# Editing a nanobody against NrdI

The target was protein NrdI from Lactococcus lactis subsp. cremoris.

Target sequence: MKLAYFSVTGQTRRFVSKTDLPNVEITPDDDLEMDEPFLLITPSYAEESPTVSKSIDVMDSVFDFMAYNDNYKHCRGIIGTGNRNFAGIYIFTAKEVSAKYQIPLLYDFEFNGTPADVAAVEKLAAQLDQGAKVTFKNPL

Starting nanobody, numbered sequentially rather than by an antibody scheme: QLQLVESGGGLVQAGGSMRLSCAASRNLLGFRMGWHRQAPGKQRELVAKIRSRRTDYADSVKGRFTISRDNTKNTVYLQMNSLKVEDTAVYYCAATYRVTDETYWGQGTQVTVSS

All structures and binding outcomes here were predicted by computation, and none was measured.

## 1. Val99→Glu

Val99→Glu, in the binder's CDR3, ranked worse than the starting design, which remained the current lead. The edit exchanged a small hydrophobic side chain for a negative charge. Neither design was placed reliably on the target, so contacts could not explain the drop.

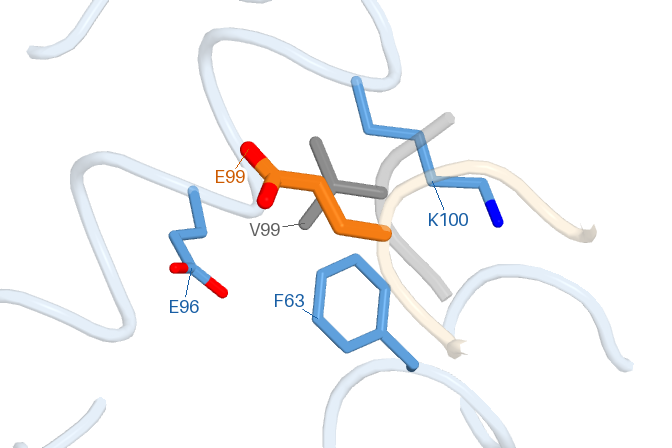
Val99→Glu near target Phe63, Glu96 and Lys100, with the old side chain in gray, the new one in orange and target residues in blue. The close-ups each come from a single predicted structure, whose polar contacts are dashed; some don't hold up in repeat predictions, and the text doesn't count them.

## 2. Ser52→Arg and Asp101→Trp

Pairing Ser52→Arg in CDR2 with Asp101→Trp in CDR3 reduced predicted binding. The binder became bulkier and more positive, but its position stayed uncertain, and neither edit could be blamed individually.

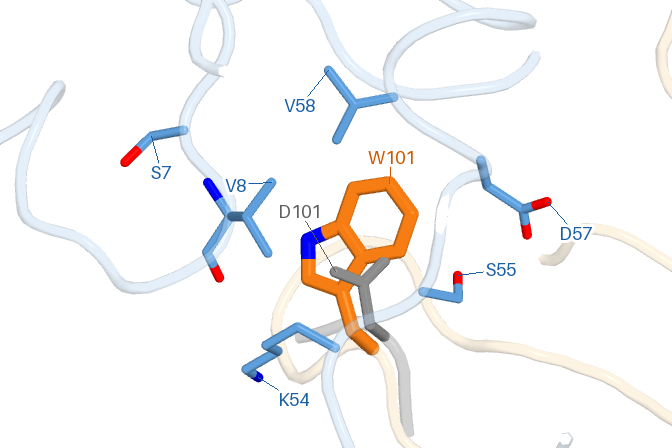
Asp101→Trp near target Lys54, Ser55 and Asp57, with the old binder laid onto the new pose.

## 3. Arg98→Val and Val99→Leu

The modelled interaction got weaker with Arg98→Val and Val99→Leu. These edits removed a positive charge and made this stretch of CDR3 more hydrophobic. No dependable binding mode emerged to show why that fared worse.

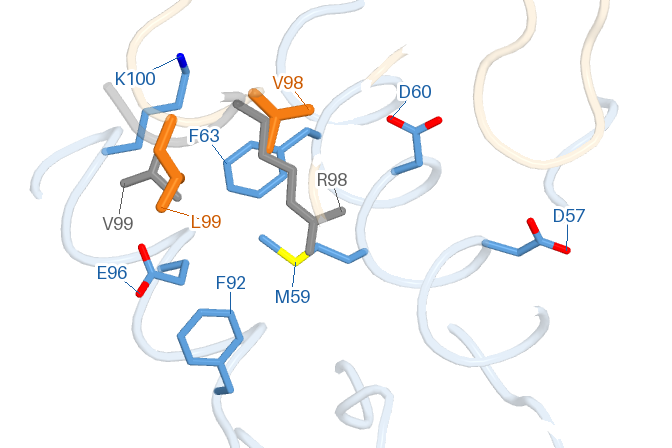
Arg98→Val and Val99→Leu with target Met59, Phe63, Phe92 and Glu96.

## 4. Ser52→Asp

Ser52→Asp left predicted binding about unchanged and was not kept. Unlike the current lead, this variant had interpretable contacts: the CDR2 aspartate lay against target Asp57, Val58 and Asp60 and hydrogen-bonded to the target backbone from Val58 through Ser61. It also put a negative charge close to Asp57 and Asp60, so repulsion may have offset those hydrogen bonds.

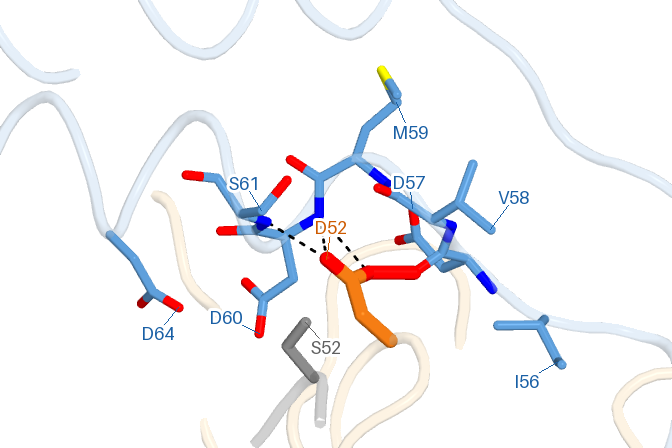
Ser52→Asp beside the target segment from Ile56 to Ser61.

## 5. Arg53→Phe

With Arg53→Phe in CDR2, the variant ranked about level with the current lead. Trading a flexible, charged side chain for an aromatic ring left the binding mode unresolved, and Arg53 stayed.

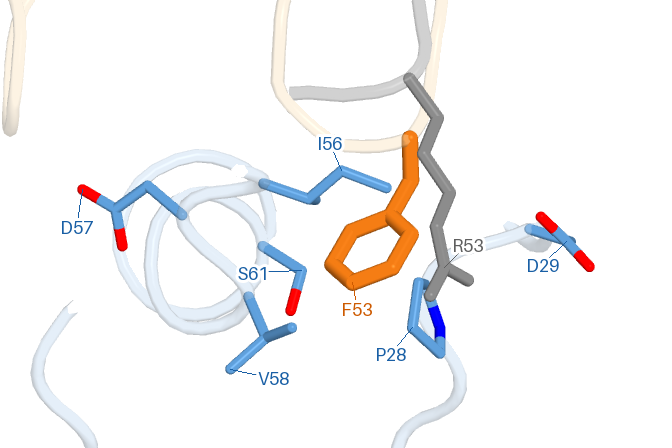
Arg53→Phe near target Pro28, Asp29 and Asp57.

## 6. Ser52→Asn and Val99→Gln

Ser52→Asn and Val99→Gln together made little difference to predicted binding. Neutral amides in CDR2 and CDR3 could both donate and accept hydrogen bonds, but the complex was too uncertain to identify any partners. The starting design remained the current lead.

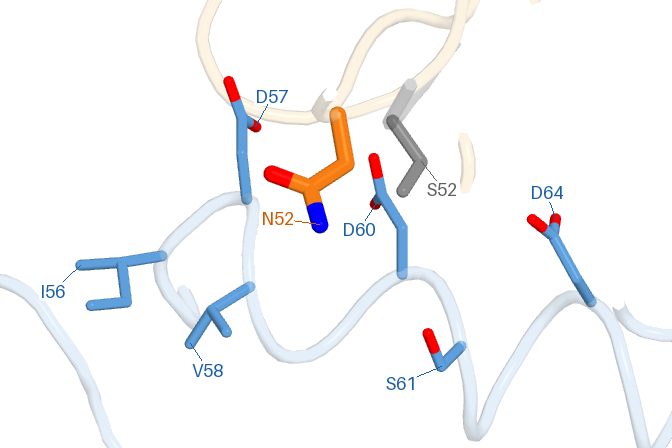
Ser52→Asn with target Asp57, Asp60 and Ser61.

## 7. Ser52→Phe and Arg98→Tyr

The combination of Ser52→Phe and Arg98→Tyr was predicted to impair binding. Aromatic rings in CDR2 and CDR3 offered more surface to bury, yet the binder still found no convincing placement, leaving the loss unexplained.

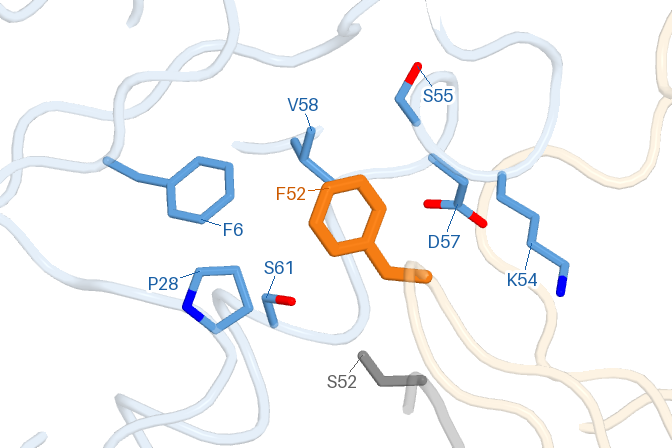
Ser52→Phe near target Phe6, Pro28 and Asp57.

## 8. Tyr97→Arg and Arg98→Met

Tyr97→Arg with Arg98→Met greatly improved predicted binding, and this variant became the current lead. The previously unsettled CDR3 now had defined partners. Binder Arg97 formed a salt bridge with target Glu96, while binder Met98 rested on target Met59 and Phe63 and made a backbone hydrogen bond to target Lys100.

In effect, the loop's positive charge moved by one position and a flexible hydrophobic side chain took its place. That plausibly suited a helical surface with an acid beside a nonpolar patch, although the gain belonged to the pair of edits.

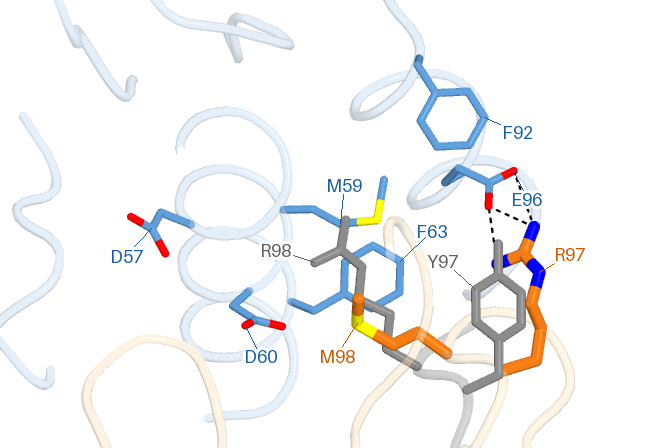
Tyr97→Arg and Arg98→Met with target Met59, Phe63 and Glu96.

## 9. Arg51→Tyr and Met98→Trp

Arg51→Tyr in CDR2 plus Met98→Trp in CDR3 ranked worse than the current lead. Arg51 had formed a salt bridge with target Asp64, whereas tyrosine only leaned against it. Trp98 retained the contacts with target Phe63 and Lys100 and hydrogen-bonded to target Asp60, but no longer packed against target Met59.

Binder Arg32 also lost its salt bridges to target Asp60 and Asp64, while binder Ser52, Arg53 and Arg54 picked up contacts. Poorer charge pairing around Asp64 or a poorer fit on the nonpolar patch could have caused the decline.

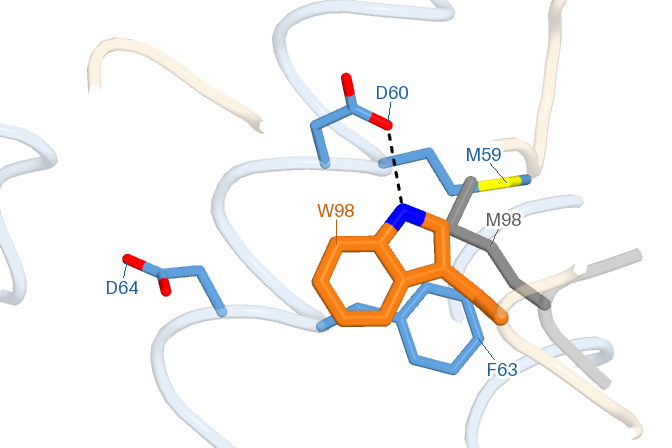
Met98→Trp with target Met59, Asp60, Phe63 and Asp64.

## 10. Ser52→Tyr and Arg53→Leu

Predicted binding was reduced by the neighboring CDR2 edits Ser52→Tyr and Arg53→Leu. Ser52 had hydrogen-bonded to target Asp57 and, through its backbone, to Asp60. Tyr52 instead lay against target Pro28, Asp57 and Ser61, with its backbone bond going to Asp57. Arg53 had only grazed target Asp29, while Leu53 contacted target Ser53 and Asp57.

In CDR1, Leu29 left target Ser55, Ile56 and Met59 for Ala46 and Ile89. A change in another loop suggested that the binder had shifted as a whole, perhaps into a less favorable position.

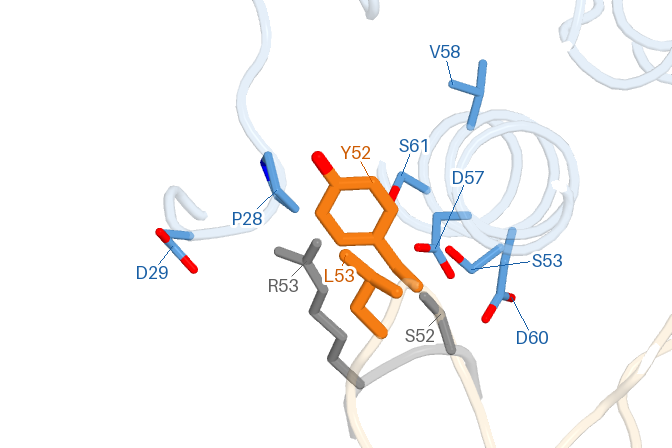
Ser52→Tyr and Arg53→Leu near target Pro28, Ser53, Asp57 and Ser61.

## 11. Arg97→Met

Arg97→Met left the modelled interaction about as strong as before and was not carried forward. The salt bridge to target Glu96 disappeared, and methionine found no consistent partner. Meanwhile, binder Arg53 gained a salt bridge to target Asp29, and binder Met98 reached target Asp60. Either these contacts compensated, or the Glu96 bridge contributed little, as is common for charge pairs exposed to water.

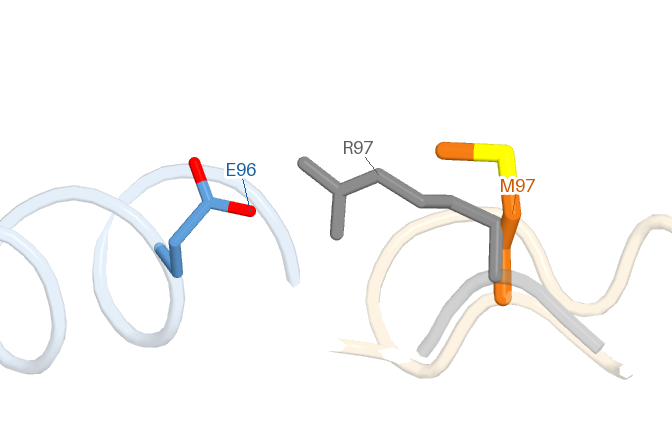
Arg97→Met beside target Glu96.

## 12. Ser52→Tyr and Thr103→Ile

Ser52→Tyr combined with Thr103→Ile ranked better, and both edits entered the current lead. Tyr52 gave up serine's hydrogen bond to target Asp57, but preserved the packing against Asp57 and Asp60 and the backbone bond to Asp60. It also reached target Pro28, whose ring is a natural partner for an aromatic side chain. Next door, binder Arg53 gained packing and a salt bridge with target Asp29.

Position 103 in CDR3 had no lasting target contact before or after. The contacts therefore pointed toward tyrosine, but that edit had also been in the lower-ranked variant 10, so its context seemed to matter and an indirect role for Ile103 remained possible.

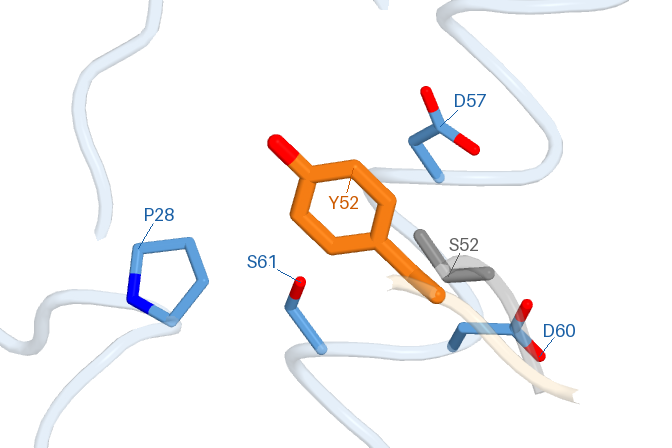
Ser52→Tyr with target Pro28, Asp57, Asp60 and Ser61.

## 13. Leu28→Trp

The modelled interaction got stronger with Leu28→Trp in CDR1, making this variant the current lead. Leucine had only brushed target Ile56, whereas the larger indole packed against it. Elsewhere, binder Arg51 gained contact with target Asp60, binder Arg54 formed a salt bridge with target Asp64, and framework Asn71 hydrogen-bonded to target Asp57.

As the only edit, tryptophan earned the credit. It probably covered more of the hydrophobic isoleucine and may have helped seat the rest of the interface.

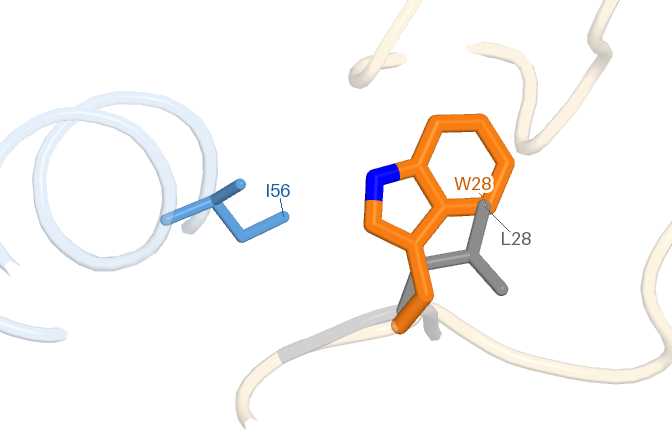
Leu28→Trp beside target Ile56.

## 14. Tyr52→Ser and Arg53→Leu

The reversion Tyr52→Ser, made together with Arg53→Leu, was predicted to impair binding. Serine held on to target Asp60 but lacked tyrosine's packing against Pro28 and Asp57. Leu53 touched target Pro28 and Asp29 but could not reproduce arginine's salt bridge to Asp29.

Binder Arg54 also lost its bridge to target Asp64, and binder Asn71 lost its hydrogen bonds to target Ser53 and Asp57. The smaller side chains may have loosened this whole side of the interface.

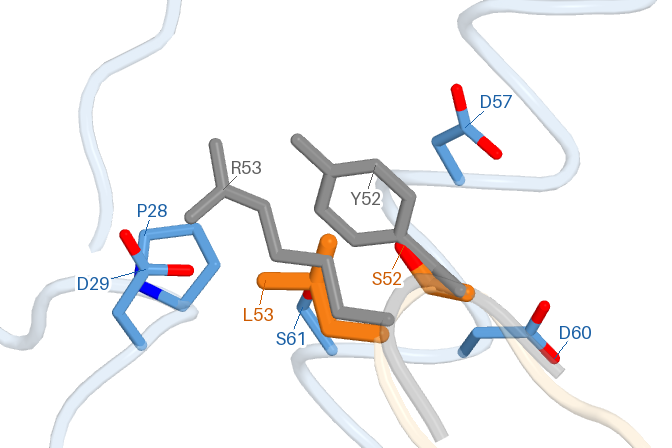
Tyr52→Ser and Arg53→Leu with target Pro28, Asp29, Asp57 and Asp60.

## 15. Arg54→Val

Predicted binding was essentially unchanged by Arg54→Val in CDR2, so the current lead stood. Arginine had formed salt bridges with target Asp31 and Asp64, while valine scarcely reached Asp64. Those bridges appeared dispensable, possibly because binder Arg32 and Arg51 also paired with Asp64.

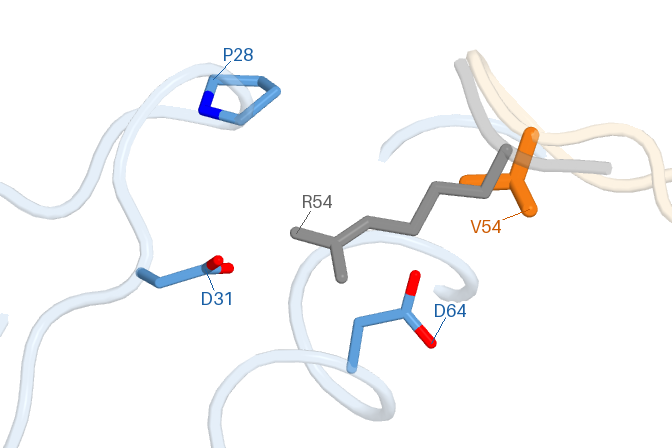
Arg54→Val near target Pro28, Asp31 and Asp64.

## 16. Arg53→Leu

On its own, Arg53→Leu ranked about the same as the current lead and was not adopted. Leucine maintained contact with target Pro28 and replaced the salt bridge to Asp29 with simple packing, which apparently sufficed.

This variant differed from variant 14 only in having tyrosine rather than serine at binder position 52. The earlier drop was thus best attributed to losing Tyr52, at least with leucine beside it.

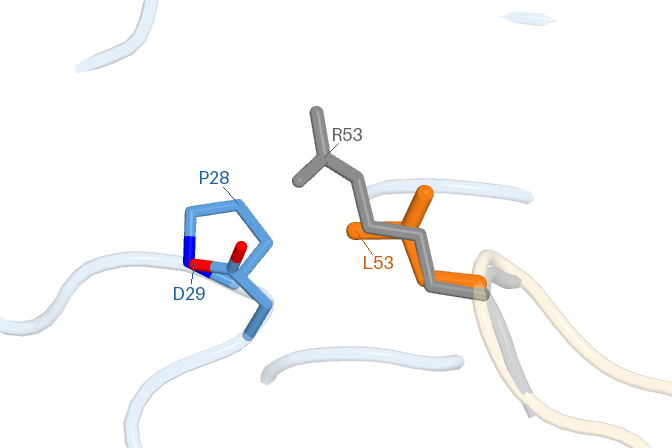
Arg53→Leu beside target Pro28 and Asp29.

## 17. Gly30→Trp and Arg51→Phe

Gly30→Trp in CDR1 and Arg51→Phe in CDR2 sharply reduced predicted binding. Gly30 had sat just within reach of target Met59, Phe92 and Glu96, and Arg51 had lain against target Asp60 and Asp64, forming a salt bridge with the latter. After the edits, the binder could no longer be placed reliably.

Tryptophan may have been too large for the space at glycine, and phenylalanine removed a positive charge from an acidic surface. Their separate effects were not resolved.

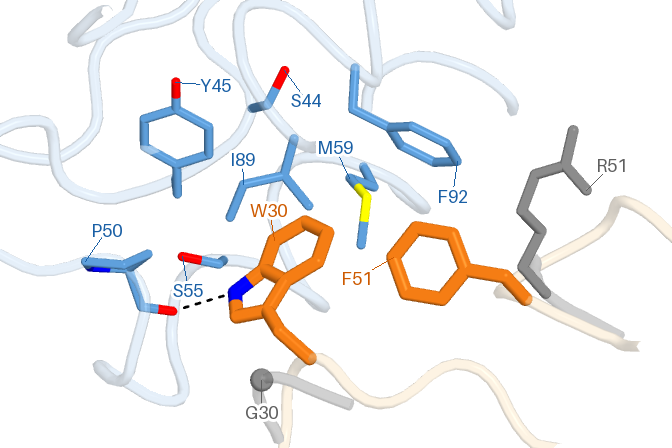
Gly30→Trp and Arg51→Phe with target Tyr45, Met59, Ile89 and Phe92, the old binder laid onto the new pose.

## 18. Leu29→Gln and Arg53→His

The variant carrying Leu29→Gln and Arg53→His ranked far worse. In CDR1, Leu29 had nestled against target Ser55, Ile56 and Phe92. Glutamine hydrogen-bonded to Ser55 and still met Phe92, but lost Ile56. In CDR2, His53 exchanged the salt bridge to target Asp29 for a hydrogen bond and packing, and lost target Pro28.

Other contacts shifted too, with binder Tyr52 no longer packing against target Asp60, nor binder Arg51 against target Asp64. Since position 53 had tolerated leucine, a polar amide on the hydrophobic patch seemed the likelier cause, though neither edit was tested alone.

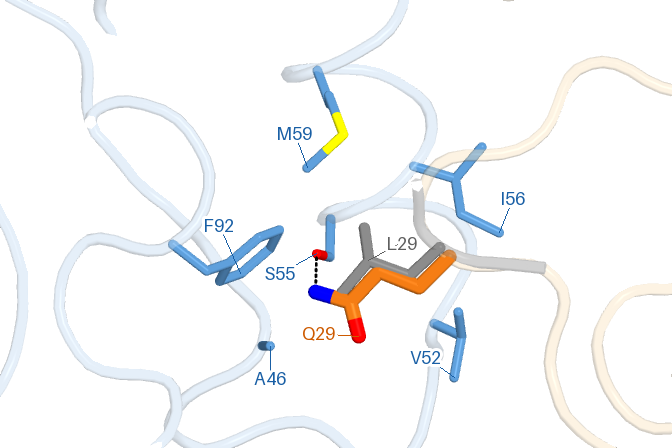
Leu29→Gln with target Ser55, Ile56 and Phe92.

## The final design and what the predictions favored

The best design was variant 13, which ranked far better than the start and carried Leu28→Trp, Ser52→Tyr, Tyr97→Arg, Arg98→Met and Thr103→Ile.

Final sequence: QLQLVESGGGLVQAGGSMRLSCAASRNWLGFRMGWHRQAPGKQRELVAKIRYRRTDYADSVKGRFTISRDNTKNTVYLQMNSLKVEDTAVYYCAATRMVTDEIYWGQGTQVTVSS

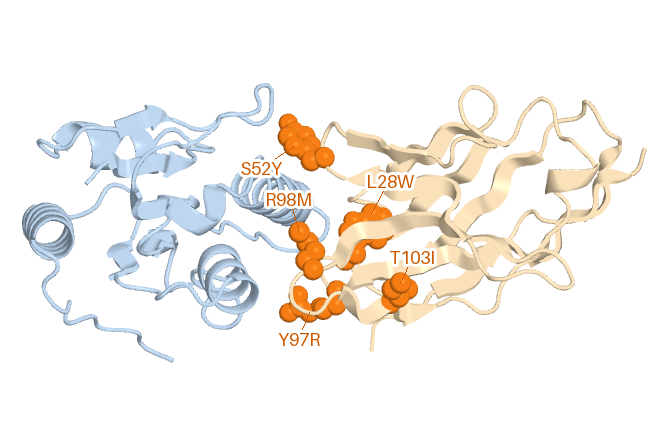
The whole final complex, with the target in pale blue, the binder in pale orange and side chains that differ from the start as orange spheres.

The confidently modelled interface covered a mostly helical, acidic surface with nonpolar patches. On those patches, the predictions favored hydrophobic or aromatic binder residues: Trp28 on target Ile56, Leu29 on Ile56 and Phe92, Tyr52 on Pro28, and Met98 on Met59 and Phe63. The evidence was most direct for Trp28, followed by Tyr52, while support for Leu29 and Met98 came from paired edits.

Around target Asp57, Asp60 and Asp64, the favored design supplied positive charge through binder Arg32, Arg51 and framework Arg69, with hydrogen bonding from Asn71. Binder Asp101 paired with target Lys100. None of these was edited alone. By contrast, binder Arg53, Arg54 and Arg97 could each be replaced with little predicted cost, so a salt bridge did not by itself mark an essential position.

The predictions favored keeping binder position 29 hydrophobic, 30 small, 51 positive and 98 flexible and nonpolar, with aromatic rings at 28 and 52. An acid at 52 brought no predicted gain. The combinations to avoid were those that put a polar residue at 29, or joined an aromatic replacement of Arg51 with tryptophan at 30 or 98.